# Nanobody substitutions against a Campylobacter cyclophilin-like domain-containing protein

Target sequence: MRKILAIFMLFAGLNLAAEEKMQNLKIVLKSSNGEATAILDDTAAARSFAAQLPLTLNLEDYGGHEKVAKLPKPLDTRGAPSGSDGKKGEISYFAPWNNFVIYYGYQPYYEGIVRLGVIEGDVSSVVKDGQIKIELVK

Starting nanobody (both chains numbered sequentially): QVQLVESGGGLVQAGDSLRLSCAASGRSFGYADLGWFRQAPGKERERVASINMYGNSTDYADSVKGRFTISRDNAKRTLYLQMNTLKPEDTAVYYCAATLSRWDDYWGQGTQVTVSS

All structures and changes in binding described here were computed, not measured.

## G30F, Y54L and L100T

The G30F/Y54L/L100T mutant was predicted to bind far worse than the starting design, which remained the running best. The binder's Tyr54, in CDR2, had rested against target Tyr62, His65, Glu66, Gln107 and Tyr110 and hydrogen-bonded to Glu66. Leucine lacks both ring and hydroxyl, a plausible cause, but the mutant could not be placed reliably and the other substitutions may have contributed.

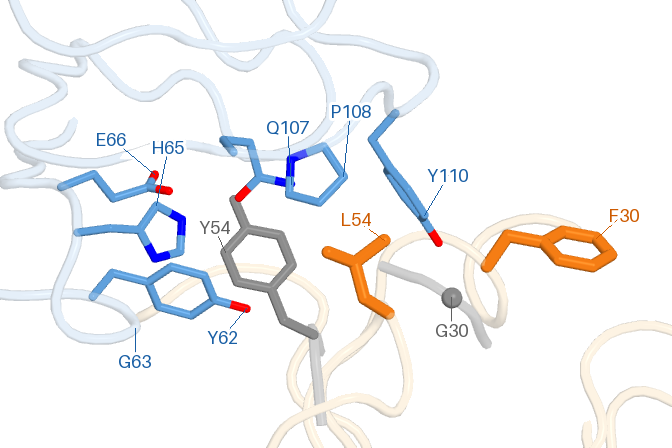
Y54L and G30F with target Tyr62, His65, Glu66 and Tyr110; old side chains are gray, new ones orange and target residues blue. The close-ups each come from a single predicted structure, whose polar contacts are dashed; the text counts only contacts that most of the models share.

## M53I and S101G

In a word, the prediction for M53I with S101G was better, and both were carried forward. In CDR2, Ile53 kept methionine's contacts with target Tyr62, Phe94 and Tyr110, adding contact with Trp97 and a backbone hydrogen bond to Tyr110. A branched hydrophobic side chain plausibly suited this aromatic patch. CDR3 position 101 still only grazed target Trp97. Elsewhere, binder Tyr31 gained a hydrogen bond to the target's Glu111 backbone, and binder Arg102 a salt bridge to Glu60.

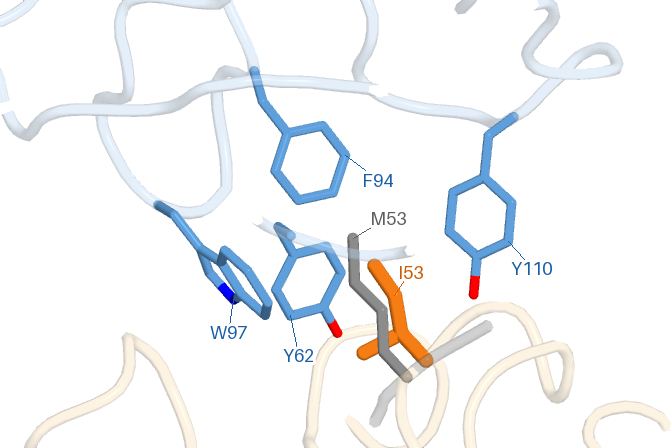
M53I with target Tyr62, Phe94, Trp97 and Tyr110.

## Y54N and G101A

Bearing Y54N and G101A, the binder was expected to bind far less strongly than the running best, and no dependable complex emerged. Asparagine can hydrogen-bond but is probably too short to replace tyrosine between target Tyr62, Glu66 and Tyr110. Alanine may also have restricted CDR3.

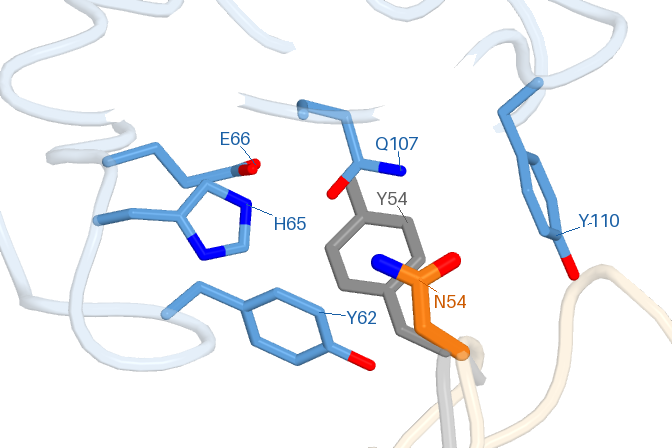
Y54N, laid onto the earlier design's pose, with target Tyr62, His65, Glu66 and Tyr110.

## G30K and W103E

With G30K and W103E, modelled binding was stronger, and this mutant became the running best. Lys30, in CDR1, retained the backbone hydrogen bond to target Tyr110 and added a salt bridge to Glu111. In CDR3, tryptophan had only brushed target Lys70, whereas Glu103 lay against it and formed a salt bridge. Both substitutions supplied a complementary charge, so either could have helped.

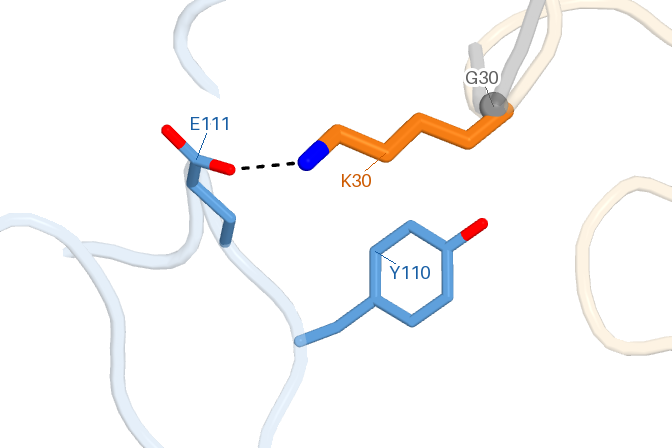
G30K with target Tyr110 and Glu111.

## N52D and Y54F

The N52D/Y54F mutant was predicted to bind far worse than the running best. Asp52 still touched target Tyr62, as asparagine had, but brought negative charge to an already acidic site. Phe54, lacking a hydroxyl, lost the hydrogen bond and contact with target Glu66. Binder Ile53 also stopped packing against target Tyr110, and binder Asn56 lost its hydrogen bond to the Gly63 backbone, suggesting a wider disturbance of CDR2.

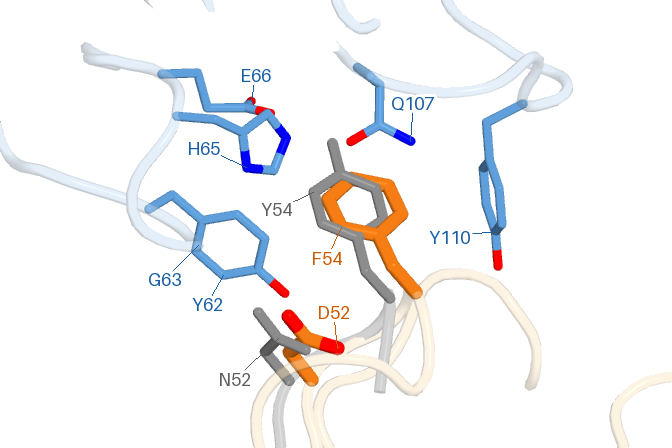
Y54F and N52D with target Tyr62, Gly63, Glu66 and Tyr110.

## L100F, D104E and D105T

The computed verdict on L100F, D104E and D105T was an improvement, and all three joined the running best. Within CDR3, Phe100 came into faint contact with target Trp97, while positions 104 and 105 still had no lasting contact. Binder Asp33 gained contact with Trp97 as binder Arg102 lost it. These small shifts did not clearly explain the gain.

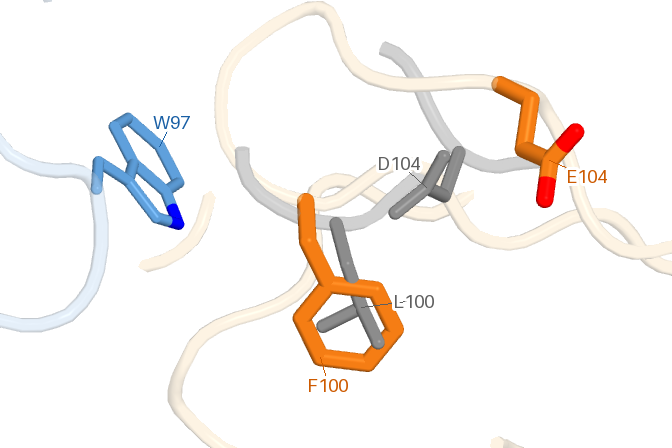
L100F and D104E with target Trp97.

## K30I and I53P

Carrying K30I and I53P, the binder had far weaker predicted binding than the running best and no trustworthy placement. Isoleucine could not reproduce Lys30's salt bridge to target Glu111. Proline lacks an amide hydrogen and constrains the chain, probably a poor fit where Ile53's backbone had hydrogen-bonded to target Tyr62 and Tyr110.

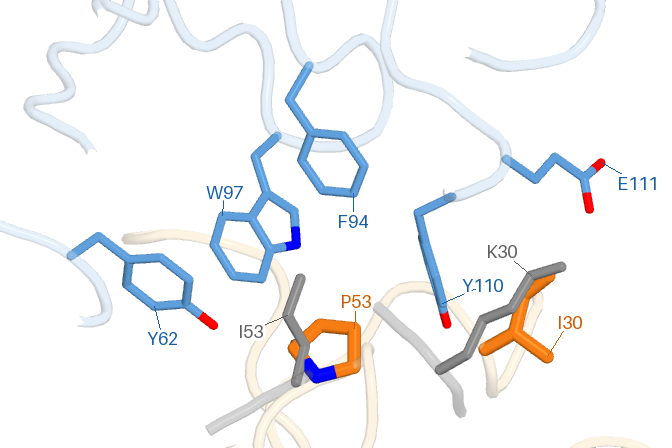
I53P and K30I with target Tyr62, Trp97, Tyr110 and Glu111.

## D33L, I53V and G101K

In the D33L/I53V/G101K mutant, the expected interaction was far weaker than in the running best. Leucine could not make Asp33's hydrogen bond from CDR1 to target Tyr62, and valine offered the aromatic patch less surface. The binder's Gly101 backbone by now hydrogen-bonded to target Lys70, so lysine there might have met repulsion. Without a credible complex, these remained inferences.

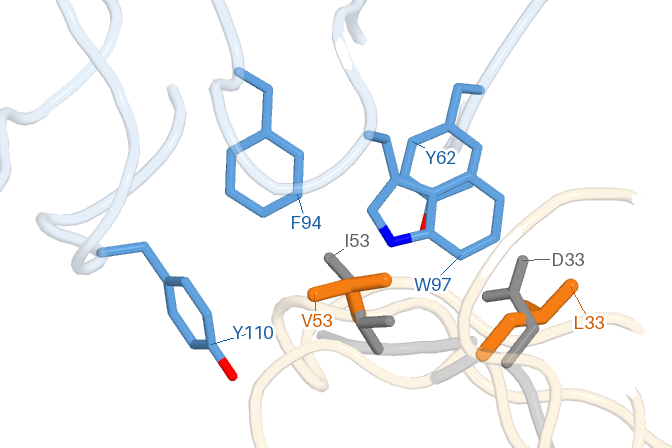
I53V and D33L with target Tyr62, Phe94, Trp97 and Tyr110.

## Y54H, G101R and R102N

The Y54H/G101R/R102N mutant came out far worse than the running best in prediction, with its position on the target unresolved. Histidine's smaller ring may not have reached target Glu66. The CDR3 substitutions put a positive side chain at the position bonded to target Lys70 and removed the arginine paired with Glu60.

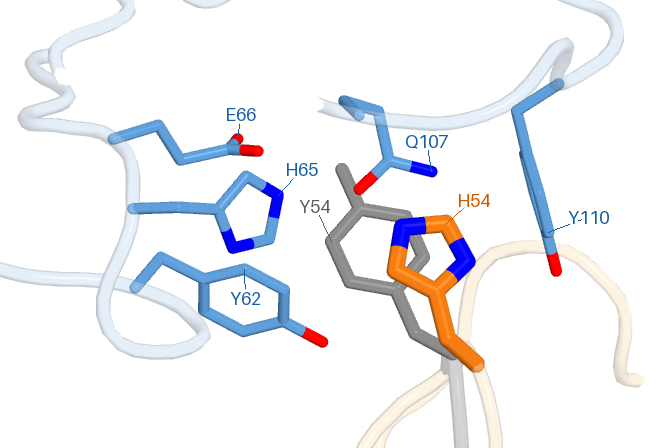
Y54H, laid onto the earlier design's pose, with target Tyr62, His65, Glu66 and Tyr110.

## D33L and I53N

Summed up briefly, D33L with I53N was predicted to be far worse than the running best. Leu33 still touched target Tyr62 and Trp97 but lost the hydrogen bond to Tyr62. Asn53 kept the backbone bonds and added a hydrogen bond to Tyr62, yet stopped packing against Phe94 and Tyr110. Binder Asn52 also lost contact with Tyr62. The new polar bond apparently did not repay these losses.

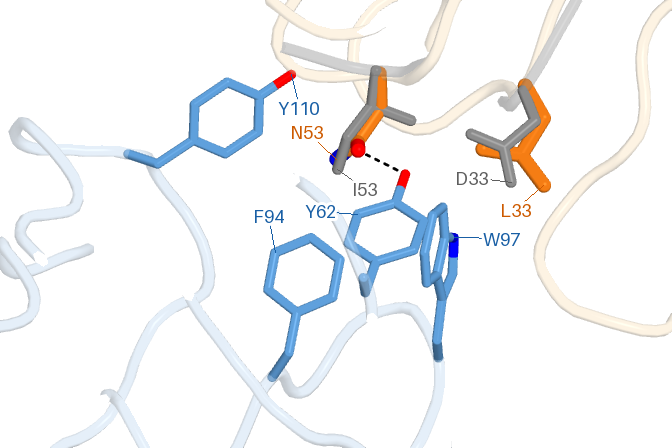
I53N and D33L with target Tyr62, Phe94, Trp97 and Tyr110.

## Y31N, Y54W and N56D

With Y31N, Y54W and N56D, the binder was modelled as binding far less strongly than the running best and could not be positioned with confidence. Tyr31, in CDR1, had lain against target Phe94, Pro96, Tyr110 and Glu111, a surface asparagine could hardly cover. Tryptophan was bulkier than Tyr54 and lacked its hydroxyl. Aspartate had no side-chain donor to replace Asn56's hydrogen bond to the target's Gly63 backbone.

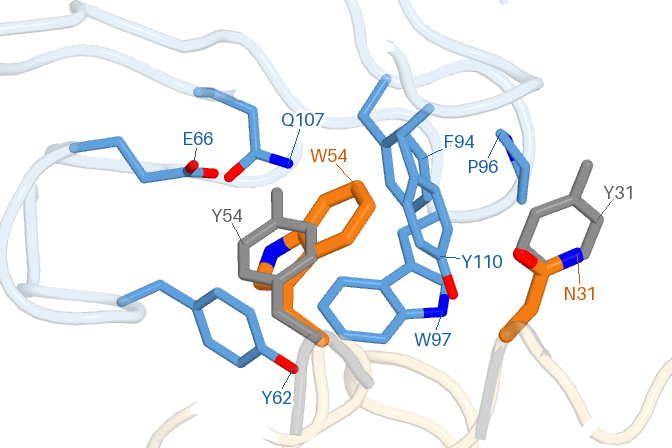
Y31N and Y54W, laid onto the earlier design's pose, with target Tyr62, Glu66, Phe94, Pro96 and Tyr110.

## S28N and R102G

In the S28N/R102G mutant, predicted binding was about as strong as in the running best, which stayed in place. CDR1 position 28 made no persistent contact with either side chain. Gly102 gave up the salt bridge to target Glu60, suggesting that this pairing contributed little.

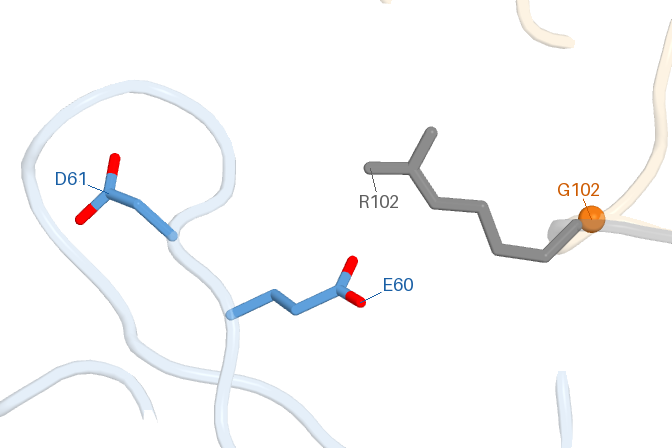
R102G with target Glu60 and Asp61.

## K30G and Y54F

The K30G/Y54F mutant was predicted to bind worse than the running best. Gly30 kept the backbone hydrogen bond to target Tyr110 but lost the contact and salt bridge with Glu111. Phe54 preserved the ring's contacts and lost only the hydrogen bond to target Glu66. The drop was smaller than when Y54F accompanied N52D, hinting that Asp52 had added to that loss, although the backgrounds differed.

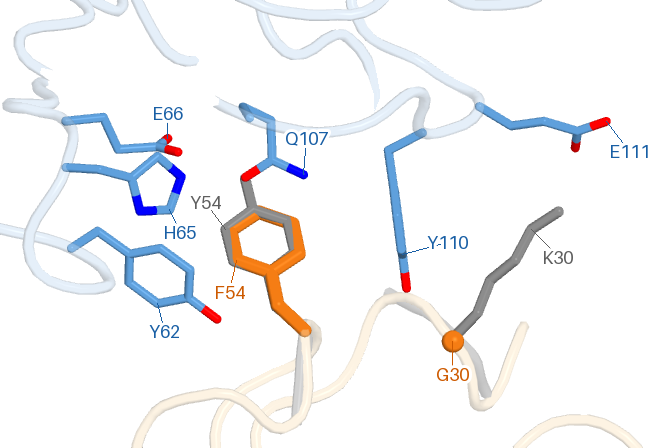
Y54F and K30G with target Tyr62, Glu66, Tyr110 and Glu111.

## K30E and N56Y

The short answer for K30E with N56Y was worse predicted binding than the running best. Glu30 retained the backbone bond to target Tyr110 but exchanged the salt bridge with Glu111 for a like charge. Tyr56, in CDR2, lost asparagine's hydrogen bond to target Gly63 and found no stable contact in return.

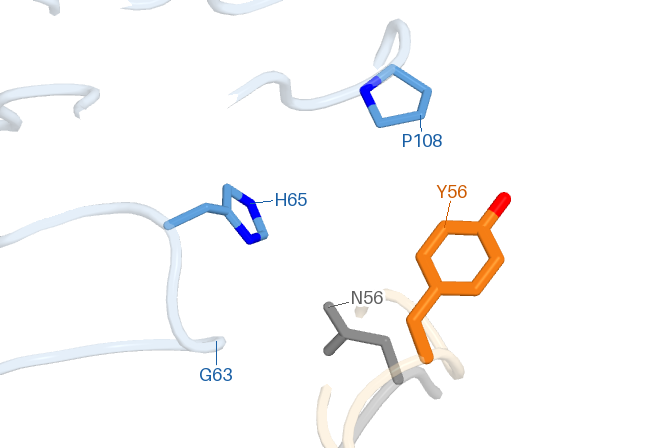
N56Y with target Gly63, His65 and Pro108.

## D33W and Y54W

Bearing D33W and Y54W, the binder was expected to bind far more weakly than the running best, and no reliable arrangement was found. Both original residues had contacted target Tyr62, so two large indoles may have crowded it. The groups that hydrogen-bonded to target Tyr62 and Glu66 were also gone.

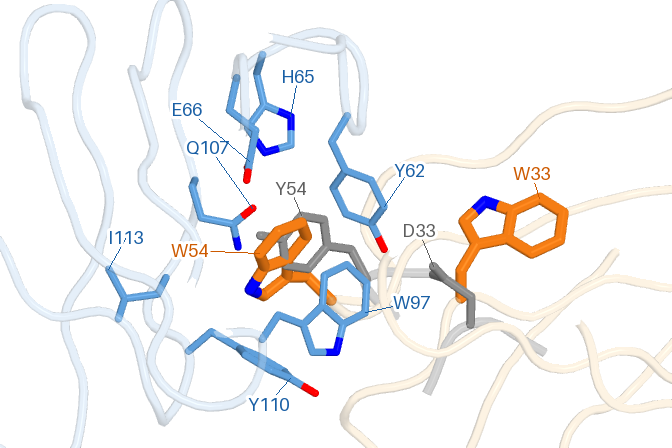
Y54W and D33W with target Tyr62, Glu66, Trp97 and Tyr110.

## I53M and R102S

With I53M and R102S, computed binding was about unchanged, and the running best was retained. Met53 touched the same target aromatics as isoleucine but lost the backbone bond to Tyr110. Ser102 traded the salt bridge with target Glu60 for a hydrogen bond to Lys70. Methionine thus seemed acceptable, cautioning against crediting the earlier gain to M53I alone.

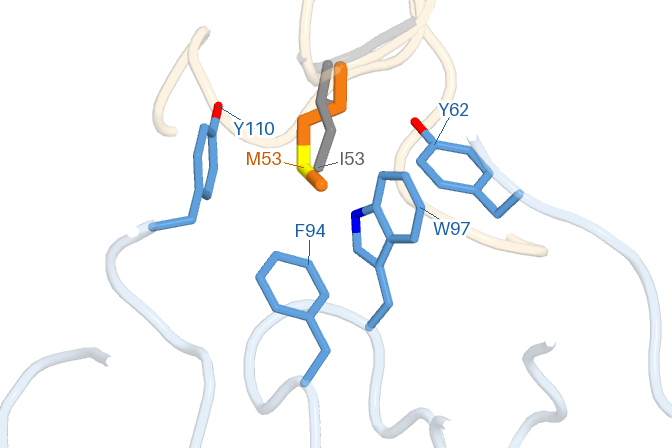
I53M with target Tyr62, Phe94, Trp97 and Tyr110.

## The final design and what the predictions favored

The best design carried G30K, M53I, L100F, S101G, W103E, D104E and D105T. It was predicted to bind far better than the start, with a confidently modelled interface.

Final sequence: QVQLVESGGGLVQAGDSLRLSCAASGRSFKYADLGWFRQAPGKERERVASINIYGNSTDYADSVKGRFTISRDNAKRTLYLQMNTLKPEDTAVYYCAATFGREETYWGQGTQVTVSS

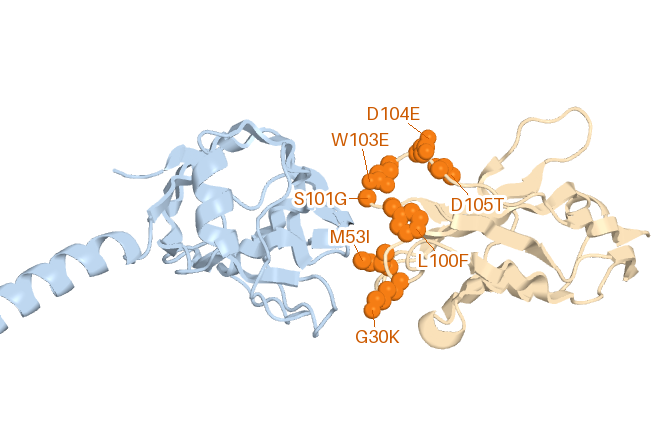
The final complex, with the target pale blue, the binder pale orange and side chains differing from the start as orange spheres.

Because substitutions always came in groups, each positional preference was an inference. The predictions favored a core of binder Tyr31, hydrophobic isoleucine or methionine at 53, and Tyr54, together covering target Tyr62, Phe94, Pro96, Trp97 and Tyr110. Tyrosine at 54 combined a ring with a hydroxyl for target Glu66, and every mutant replacing it fared worse.

Around that core, the predictions favored binder Lys30 opposite target Glu111, Asp33 and neutral Asn52 beside Tyr62, Asn56 as a donor to Gly63, and Gly101 near Lys70. Positions 28 and 102 appeared tolerant. Binder Glu103's salt bridge to target Lys70 was not among the final contacts, leaving its value uncertain.

The changes to avoid, by these predictions, were losing the positive charge at binder position 30, shrinking Tyr31, bulky hydrophobes at 33, acids at 52 or 56, tyrosine at 56, proline, valine or asparagine at 53, any tested replacement of Tyr54, and alanine or basic side chains at 101.